# Fitting a minibinder to the helices of FlgN

This site on the bacterial flagellar protein FlgN poses a problem of mixed chemistry. Its helices place leucines, isoleucines, valines and small alanines among serines and charged side chains, so a binder has to cover greasy surface without leaving buried polar groups short of partners.

The target sequence is: MSVDLNNFEVLLREERALYTRILEKLNELIKAGRMKDGDKISEITSELITIESDASRREEEMTDLVHKTAEKIGIEPTNFKLSLLDKEGKYVSGIDELRRLVSEVARSAAEASGVLSANVEIIEETVKILESLDARAGGYGPEKAKPFSSKLLDRSA

The starting minibinder, 93 residues long, is: MSDDDDDDDIKKKLKKLKKQAKEAVLLPGLIFIRIAGIKPDDDDDDEIAKEFKKEFKKKVKAFKKDDDDDDDDKRYARLLKKLADDLDDLEDD

Here is the predicted structure of the unmutated complex.
């Protein structure tokens, strides 16, 4: 009963490379978010959209390989684990590295979400201040924190 | 006489900036949700993933409710719809 493990090795390597790219971009996004650099944030977001499309495709490939392999060895796909076929531990380090990468990406994604949500709050506050100034004659100046990056308030196009 | 035109231009730029900032929030969450779906052993770190997924789902719903029909950026609207659909799919099983 021969199962081709080379396809799993290829997909695992590609997954590690993918999550390494994602981690790099998330760390860049966190830095850009803290600097409130809206142009850089937009550039990184565009790159991440492309990477996400790749991630979706690789997810389908892995699911398909798991289902085909589970059928070949006579188990249900939900019970499939690569360790069932990898008794010599050939892929253990690669799986451990992937697990580590997944954890780092999760932490960076949560941090990026928090930093960027704070930026949304600043922009919403700026809008409220400007609307308040429109409504008031004589206009007391706001004593608020500096607004989001002036590059984003330039004539963008 | 031109002061009214300047105010409208500033408000339009701020609305666009707000959508760009919201788009930037959504993409890390999409990445996180895909990671949570591929974790091979869900027993150990699953609580953190579930909590973030729950918090992010609330954020997506808030953005979707706040999103008006004045939609100049189809990329933001498409991302938001995709996330809402993906979150529903994860919940439905």

All structures and binding changes described here are computed predictions, not laboratory measurements. Each step mutates the reference, meaning the best design so far, and its mutations carry forward only if the variant becomes the new reference. Target residues are always identified as such, and all others belong to the binder.

## Helix 1 and its neighbours

Q: Does the L27I, I38L variant weaken or strengthen the predicted association with the target?

A: It strengthens it and becomes the reference. Both helix 1 mutations move a branch within a hydrophobic side chain. I27 still lies against target T45, L48 and I49, and L38 against target Y19, while R34 gains a hydrogen bond to target S56. A subtly better fit is plausible, but the unchanged partners leave the cause open.

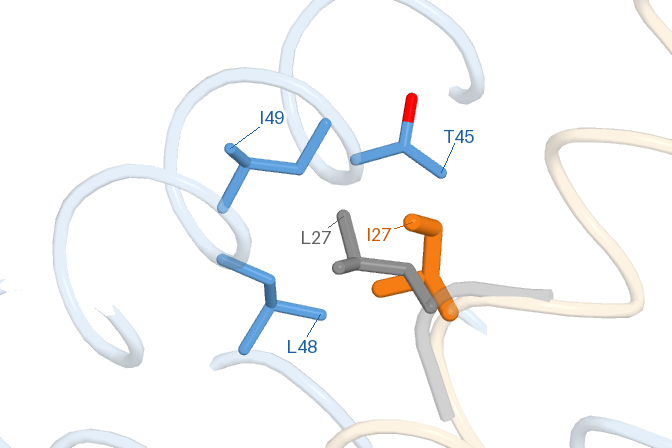
L27I beside target T45, L48 and I49, with the old side chain gray, the new one orange and target residues blue. Throughout, dashed lines are the polar contacts of just the one model drawn; only those that persist from model to model count as bonds in the text.

Q: How does the L14K, I27M, D42E variant compare with the reference in predicted affinity?

A: It falls far short. The binder can no longer be placed reliably, so its new contacts are unknown. In the reference, L14 covers target T126, V127 and L130, I27 covers the patch around target L48, and loop residue D42 has no lasting partner. Putting a charge on the largely greasy patch under L14 is a likely, though unisolated, cause.

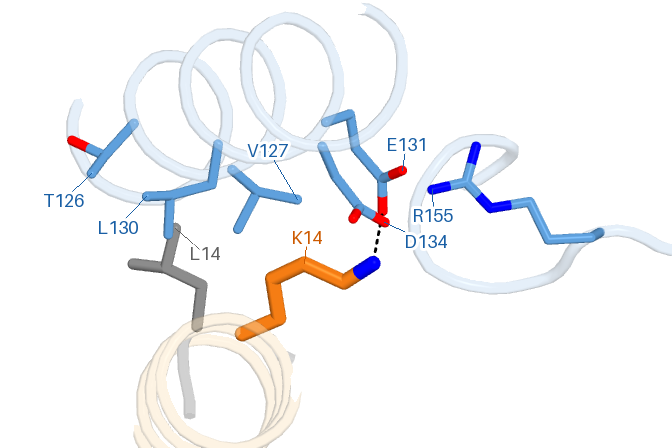
L14K with target T126, V127, L130 and their neighbours.

Q: Are Q20K, I35A and G37R expected to make this binder stickier?

A: Yes, stickier, and all three carry forward. On helix 1, I35 rests on target V102 and V105, whereas the smaller A35 meets target A106. K20 only grazes target S42, and R37 finds no steady partner. Less bulk at 35 may let the helix settle, which would fit the new contacts of V25 with target S117 and I31 with target L26.

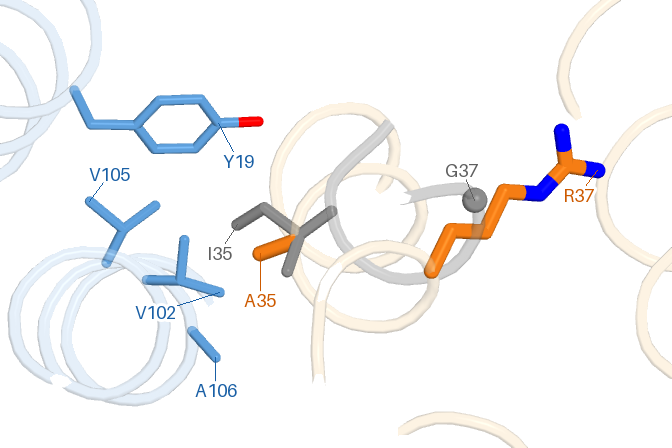
I35A and G37R with target Y19, V102, V105 and A106.

Q: Do E23V, F32L and K82L strengthen predicted binding?

A: No, it gets much weaker, and the reference stays. On helix 1, L32 keeps the phenylalanine's contact with target A106 and adds target A109, while position 23 remains marginal. Position 82, on helix 3, stays off the interface. These contacts explain little, although R34 loses its salt bridge to target E59, which may contribute.

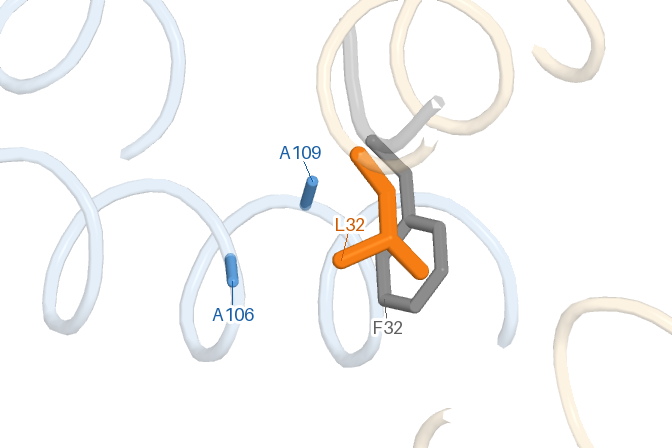
F32L with target A106 and A109.

Q: Are A21N, F56Y and D92A together positive, negative or null for predicted affinity?

A: Positive, most likely, and the variant becomes the reference. A21 on helix 1 only brushes target V120 and I123, but N21 hydrogen-bonds to target N119. On helix 2, the hydroxyl-bearing Y56 turns a glancing contact with target S113 into a hydrogen bond. Position 92 makes no steady contact, so the new polar pairings are the probable source.

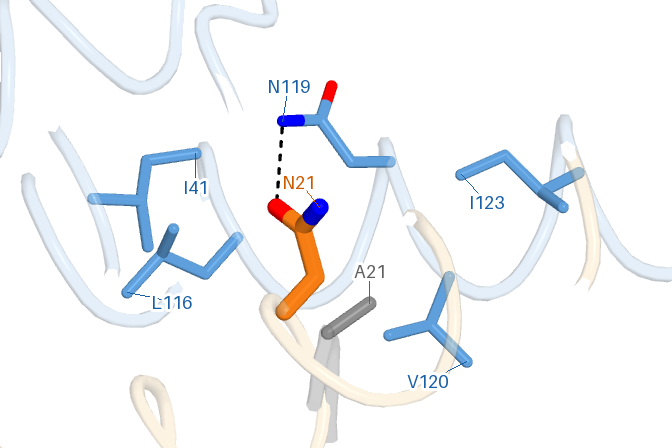
A21N among target L116, N119, V120 and I123.

Q: Does the K18W, A24P variant weaken or strengthen the modelled association?

A: It weakens it and is set aside. W18 still lies against target I123 and E124 but cannot replace the lysine's salt bridge to that glutamate. Position 24 trades target L116 for target I41 and T45. Proline lacks a backbone hydrogen-bond donor and may distort helix 1, so either mutation could be responsible.

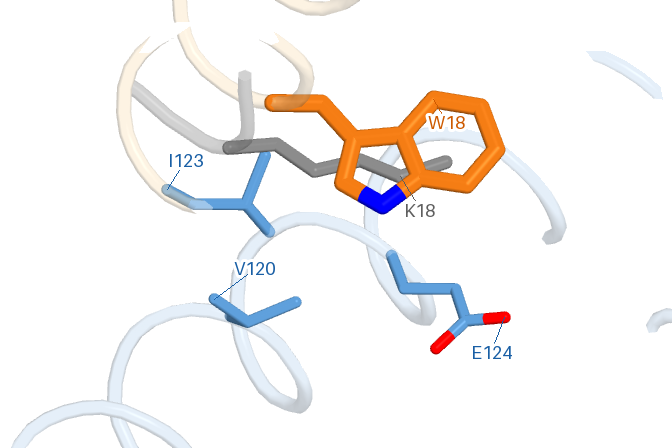
K18W with target V120, I123 and E124.

## The target's serines and alanines

Q: How does the Y56M, R75E variant compare with the reference in expected affinity?

A: It falls far below the reference. M56 loses the hydrogen bond to target S113. On helix 3, R75 hydrogen-bonds to target S46 and leans on target I49, whereas the shorter, acidic E75 merely skims that isoleucine. Both mutations remove a serine's partner, and a new bond from K59 to target S113 apparently does not compensate.

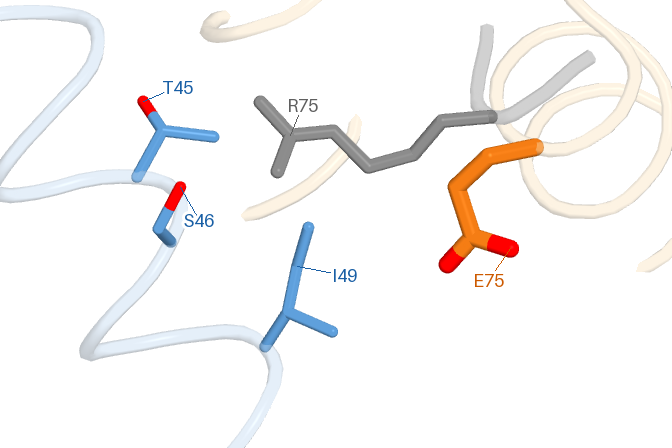
R75E with target T45, S46 and I49.

Q: Are V25L and P28A predicted to make the binder stickier?

A: No, about equally sticky, so neither is kept. Midway along helix 1, L25 retains target L116 and exchanges target S113 for S117. P28 nestles against target L29, A109, A112 and S113, a patch that A28 hardly reaches. New contacts elsewhere, including K18 with target V120, may offset the loss.

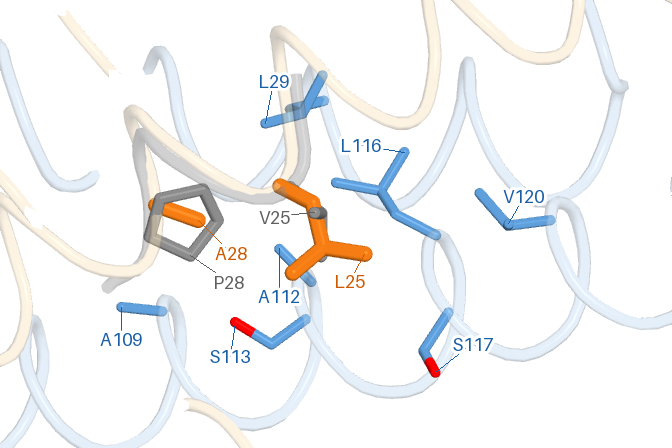
V25L and P28A with target L29, A109, A112, S113, L116 and S117.

## The loop after helix 1 and the supporting helices

Q: Do V25I and K39Y strengthen computed binding?

A: Yes, they strengthen it, and both join the reference. In the loop, K39 rests only on target V102. Y39 hydrogen-bonds to target E15 and sits among target Y19, L82, L98 and V102, a greasy pocket with a polar edge that seems suited to tyrosine. R34 also gains bonds to target E15 and Y19. I25, now against target L116 and S117, may share the credit.

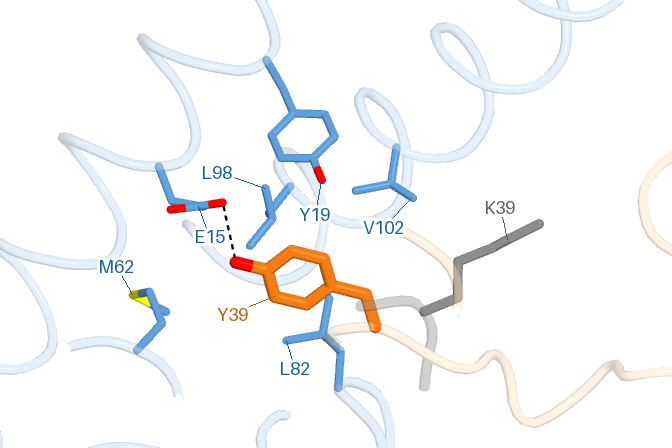
K39Y among target E15, Y19, L82, L98 and V102, with the old binder laid onto the new pose.

Q: Do L17A, E55W and R75Q rate as positive, negative or null for predicted affinity?

A: Negative, most likely, so the reference stands. A17 on helix 1 nearly loses the leucine's contact with target I123. Q75 keeps target I49 but gives up the hydrogen bond to target S46. W55 on helix 2 newly covers target S113 and S117, seemingly too little to repay those losses.

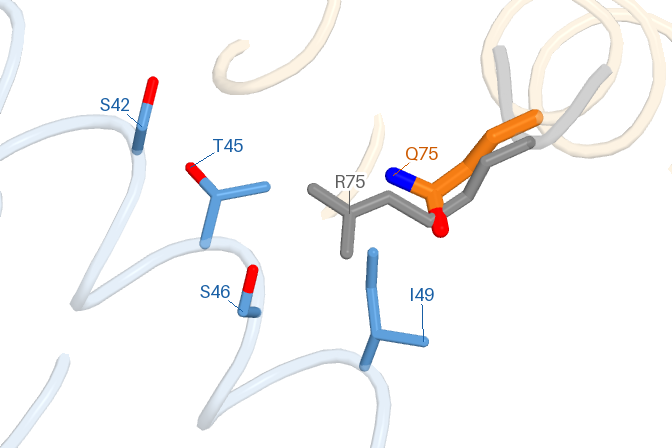
R75Q with target S42, T45, S46 and I49.

Q: Does the I48M, R75Y variant weaken or strengthen the predicted association?

A: It weakens it greatly and is dropped. Position 48 on helix 2 only grazes the target with either side chain. Y75 holds neither target S46 nor I49, and R34 loses its bonds to target E15 and Y19. A rigid ring may be a poor substitute for arginine's flexible reach.

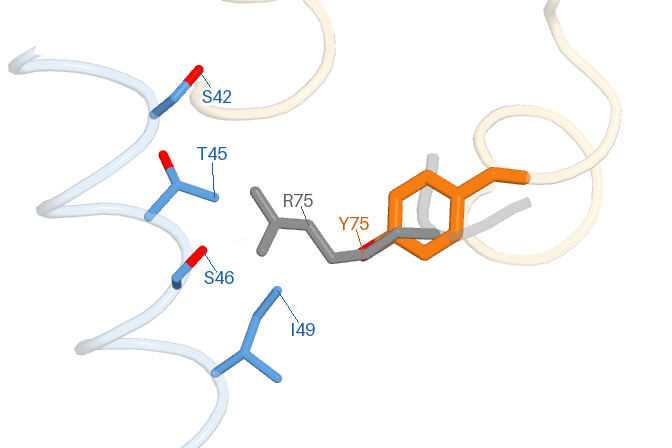
R75Y with target S42, T45, S46 and I49.

Q: How does the D41E, D42A variant compare with the reference in modelled affinity?

A: It matches the reference closely and does not replace it. In the loop, E41 still touches target R99 but loses the salt bridge. A42 gives up a hydrogen bond to target S83, gaining contact with target R99 and V102 and a backbone hydrogen bond with target S103. The trade appears even.

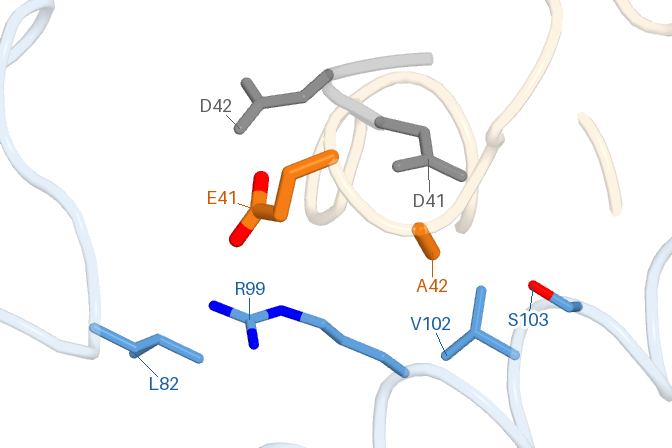
D41E and D42A near target L82, R99, V102 and S103, with the old binder overlaid on the new pose.

Q: Are D42A, R75Q and D89K expected to make the binder stickier?

A: No, less sticky, and none is kept. A42 trades target S83 for V102, and position 89 on helix 3 has no steady partner before or after. Q75 again keeps target I49 while losing the bond to target S46. Since D42A is tolerated alongside D41E, suspicion falls mainly on R75Q.

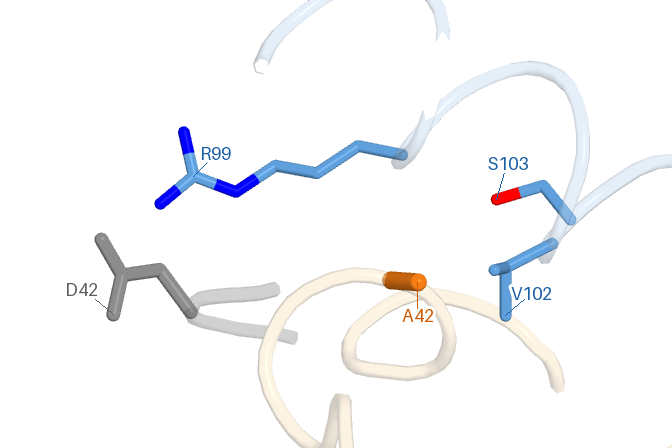
D42A near target R99, V102 and S103, with the old binder superimposed on the new pose.

## The binding face of helix 1 and the adjoining loop

Q: Do K22Q, P28A and F32Y strengthen predicted binding?

A: No, it stays about the same, and the reference is unchanged. Q22 loosens the contact with target V120, and A28 loosens that with target A109. Meanwhile Y32 lies against target A106 and A109, where F32 only brushes the former. Its added coverage may balance the losses.

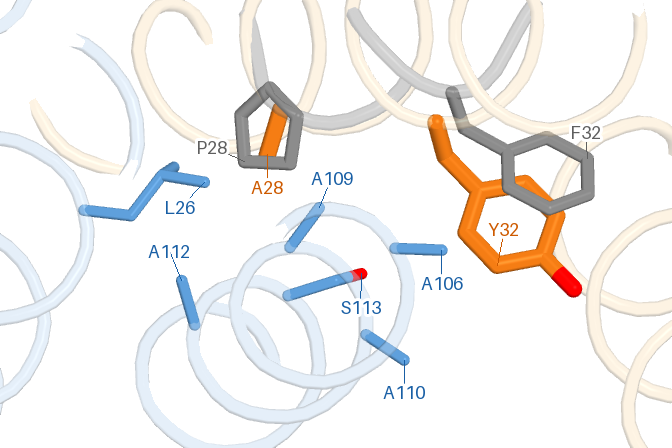
P28A and F32Y with target A106, A109 and surrounding residues.

Q: Are I25M and D44E positive, negative or null for computed affinity?

A: Most likely strongly negative, so both are discarded. M25 touches target L116 and S117 just as I25 does, though its flexible chain may fit less snugly. In the loop, E44 loses the aspartate's salt bridge to target K81. Either could matter, and keeping a charge evidently need not keep its pairing.

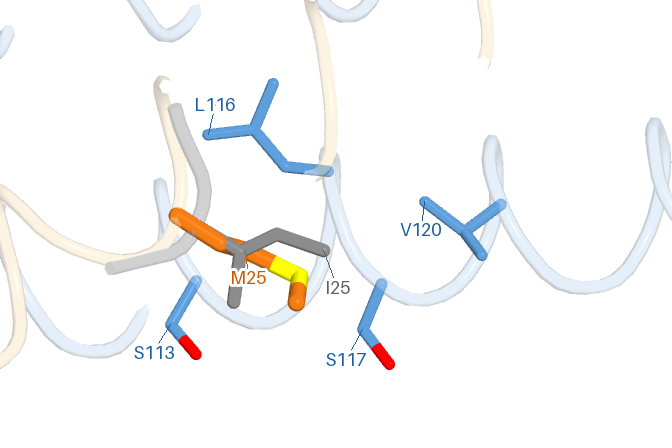
I25M with target S113, L116, S117 and V120.

Q: Does the D3L, A24S, I25L variant weaken or strengthen the expected association?

A: It weakens it sharply, leaving the reference in place. Position 3 stays off the interface, S24 keeps target L116 and adds a hydrogen bond to target T45, and L25 swaps target S117 for S113. These changes do not explain so large a drop. The helix may sit differently, since I31 loses target L26 and R34 moves from target E15 and Y19 to target E52 and S56.

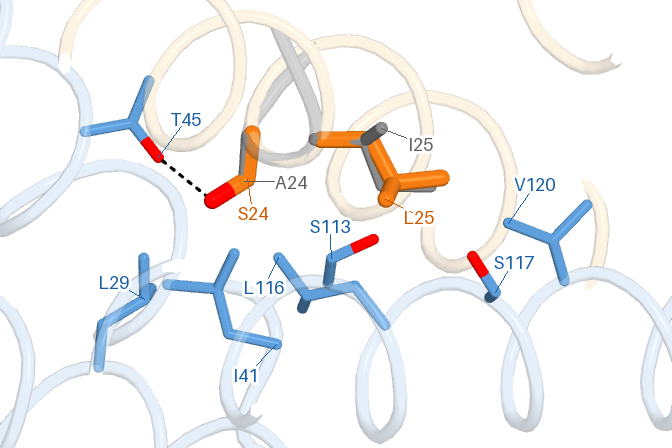
A24S and I25L with target T45, S113, L116 and S117.

Q: How does the D3S, Y39W, R75E variant compare with the reference in predicted affinity?

A: It falls far short and is dropped. W39 touches target L12 and L98 but loses the tyrosine's hydrogen bond to target E15 and most of its pocket, perhaps because the larger ring fits poorly. E75 again loses the bond to target S46, so tryptophan cannot take all the blame. Position 3 remains unengaged.

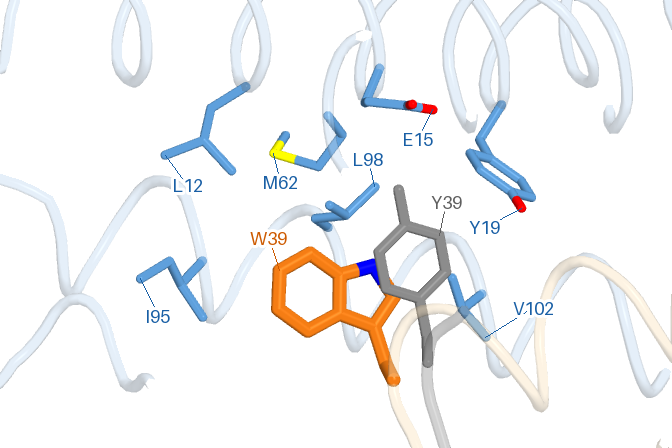
Y39W with target L12, E15, Y19, L98 and V102.

Q: Are K22L and A35W predicted to make the binder stickier?

A: No, far less sticky, and the reference stays. L22 loses the lysine's contact with target V120. Whereas A35 sits against target Y19, W35 reaches target L98 and V102, and the whole binder shifts, with K11 losing target L130 and D134. The bulky ring may crowd the pocket that Y39 uses.

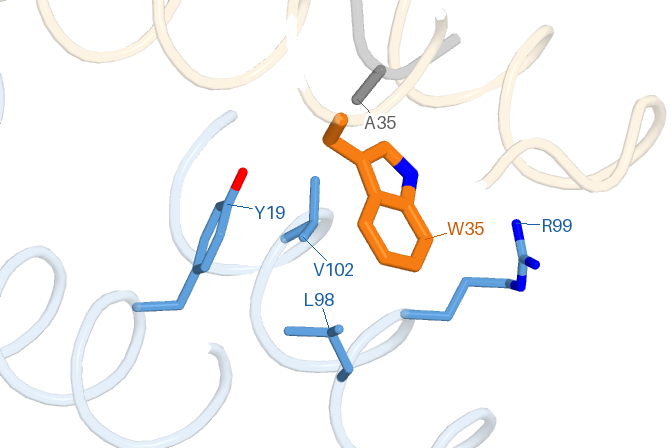
A35W near target Y19, L98, R99 and V102, with the old binder laid onto the new pose.

## The whole interface

The best design is the reference established by the V25I, K39Y step. It carries Q20K, A21N, V25I, L27I, I35A, G37R, I38L, K39Y, F56Y and D92A, and it is predicted to bind far better than the starting design, in a confidently modelled pose.

Its sequence is: MSDDDDDDDIKKKLKKLKKKNKEAILIPGLIFIRAARLYPDDDDDDEIAKEFKKEYKKKVKAFKKDDDDDDDDKRYARLLKKLADDLDDLEAD

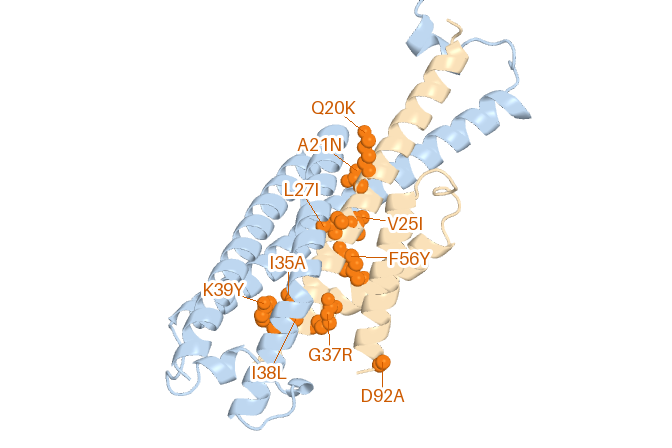
The final complex, with the target pale blue, the binder pale orange and side chains that differ from the start as orange spheres.

## What FlgN wants from a binder

The predictions favor a hydrophobic stripe along helix 1: L14 and L17 near target I123, A24 and I25 on target L116, I27 on target L48 and I49, and I31 on target I22 and L26. They also favor a small residue at 35, followed by a tyrosine at 39 that fills the pocket and bonds to target E15.

Around that stripe, they favor polar side chains of suitable reach. N21 pairs with target N119, Y56 with target S113, R75 with target S46, and R34 with target E15 and Y19. Salt bridges join K11 to target D134, K18 to target E124 and D44 to target K81.

Because every step combines mutations, these assignments are inferences. The most consistent warning concerns R75, since every variant that replaces it is predicted to bind less well. The predictions also disfavor variants with lysine at 14, proline or serine at 24, methionine at 25 together with glutamate at 44, or tryptophan at 18, 35 or 39.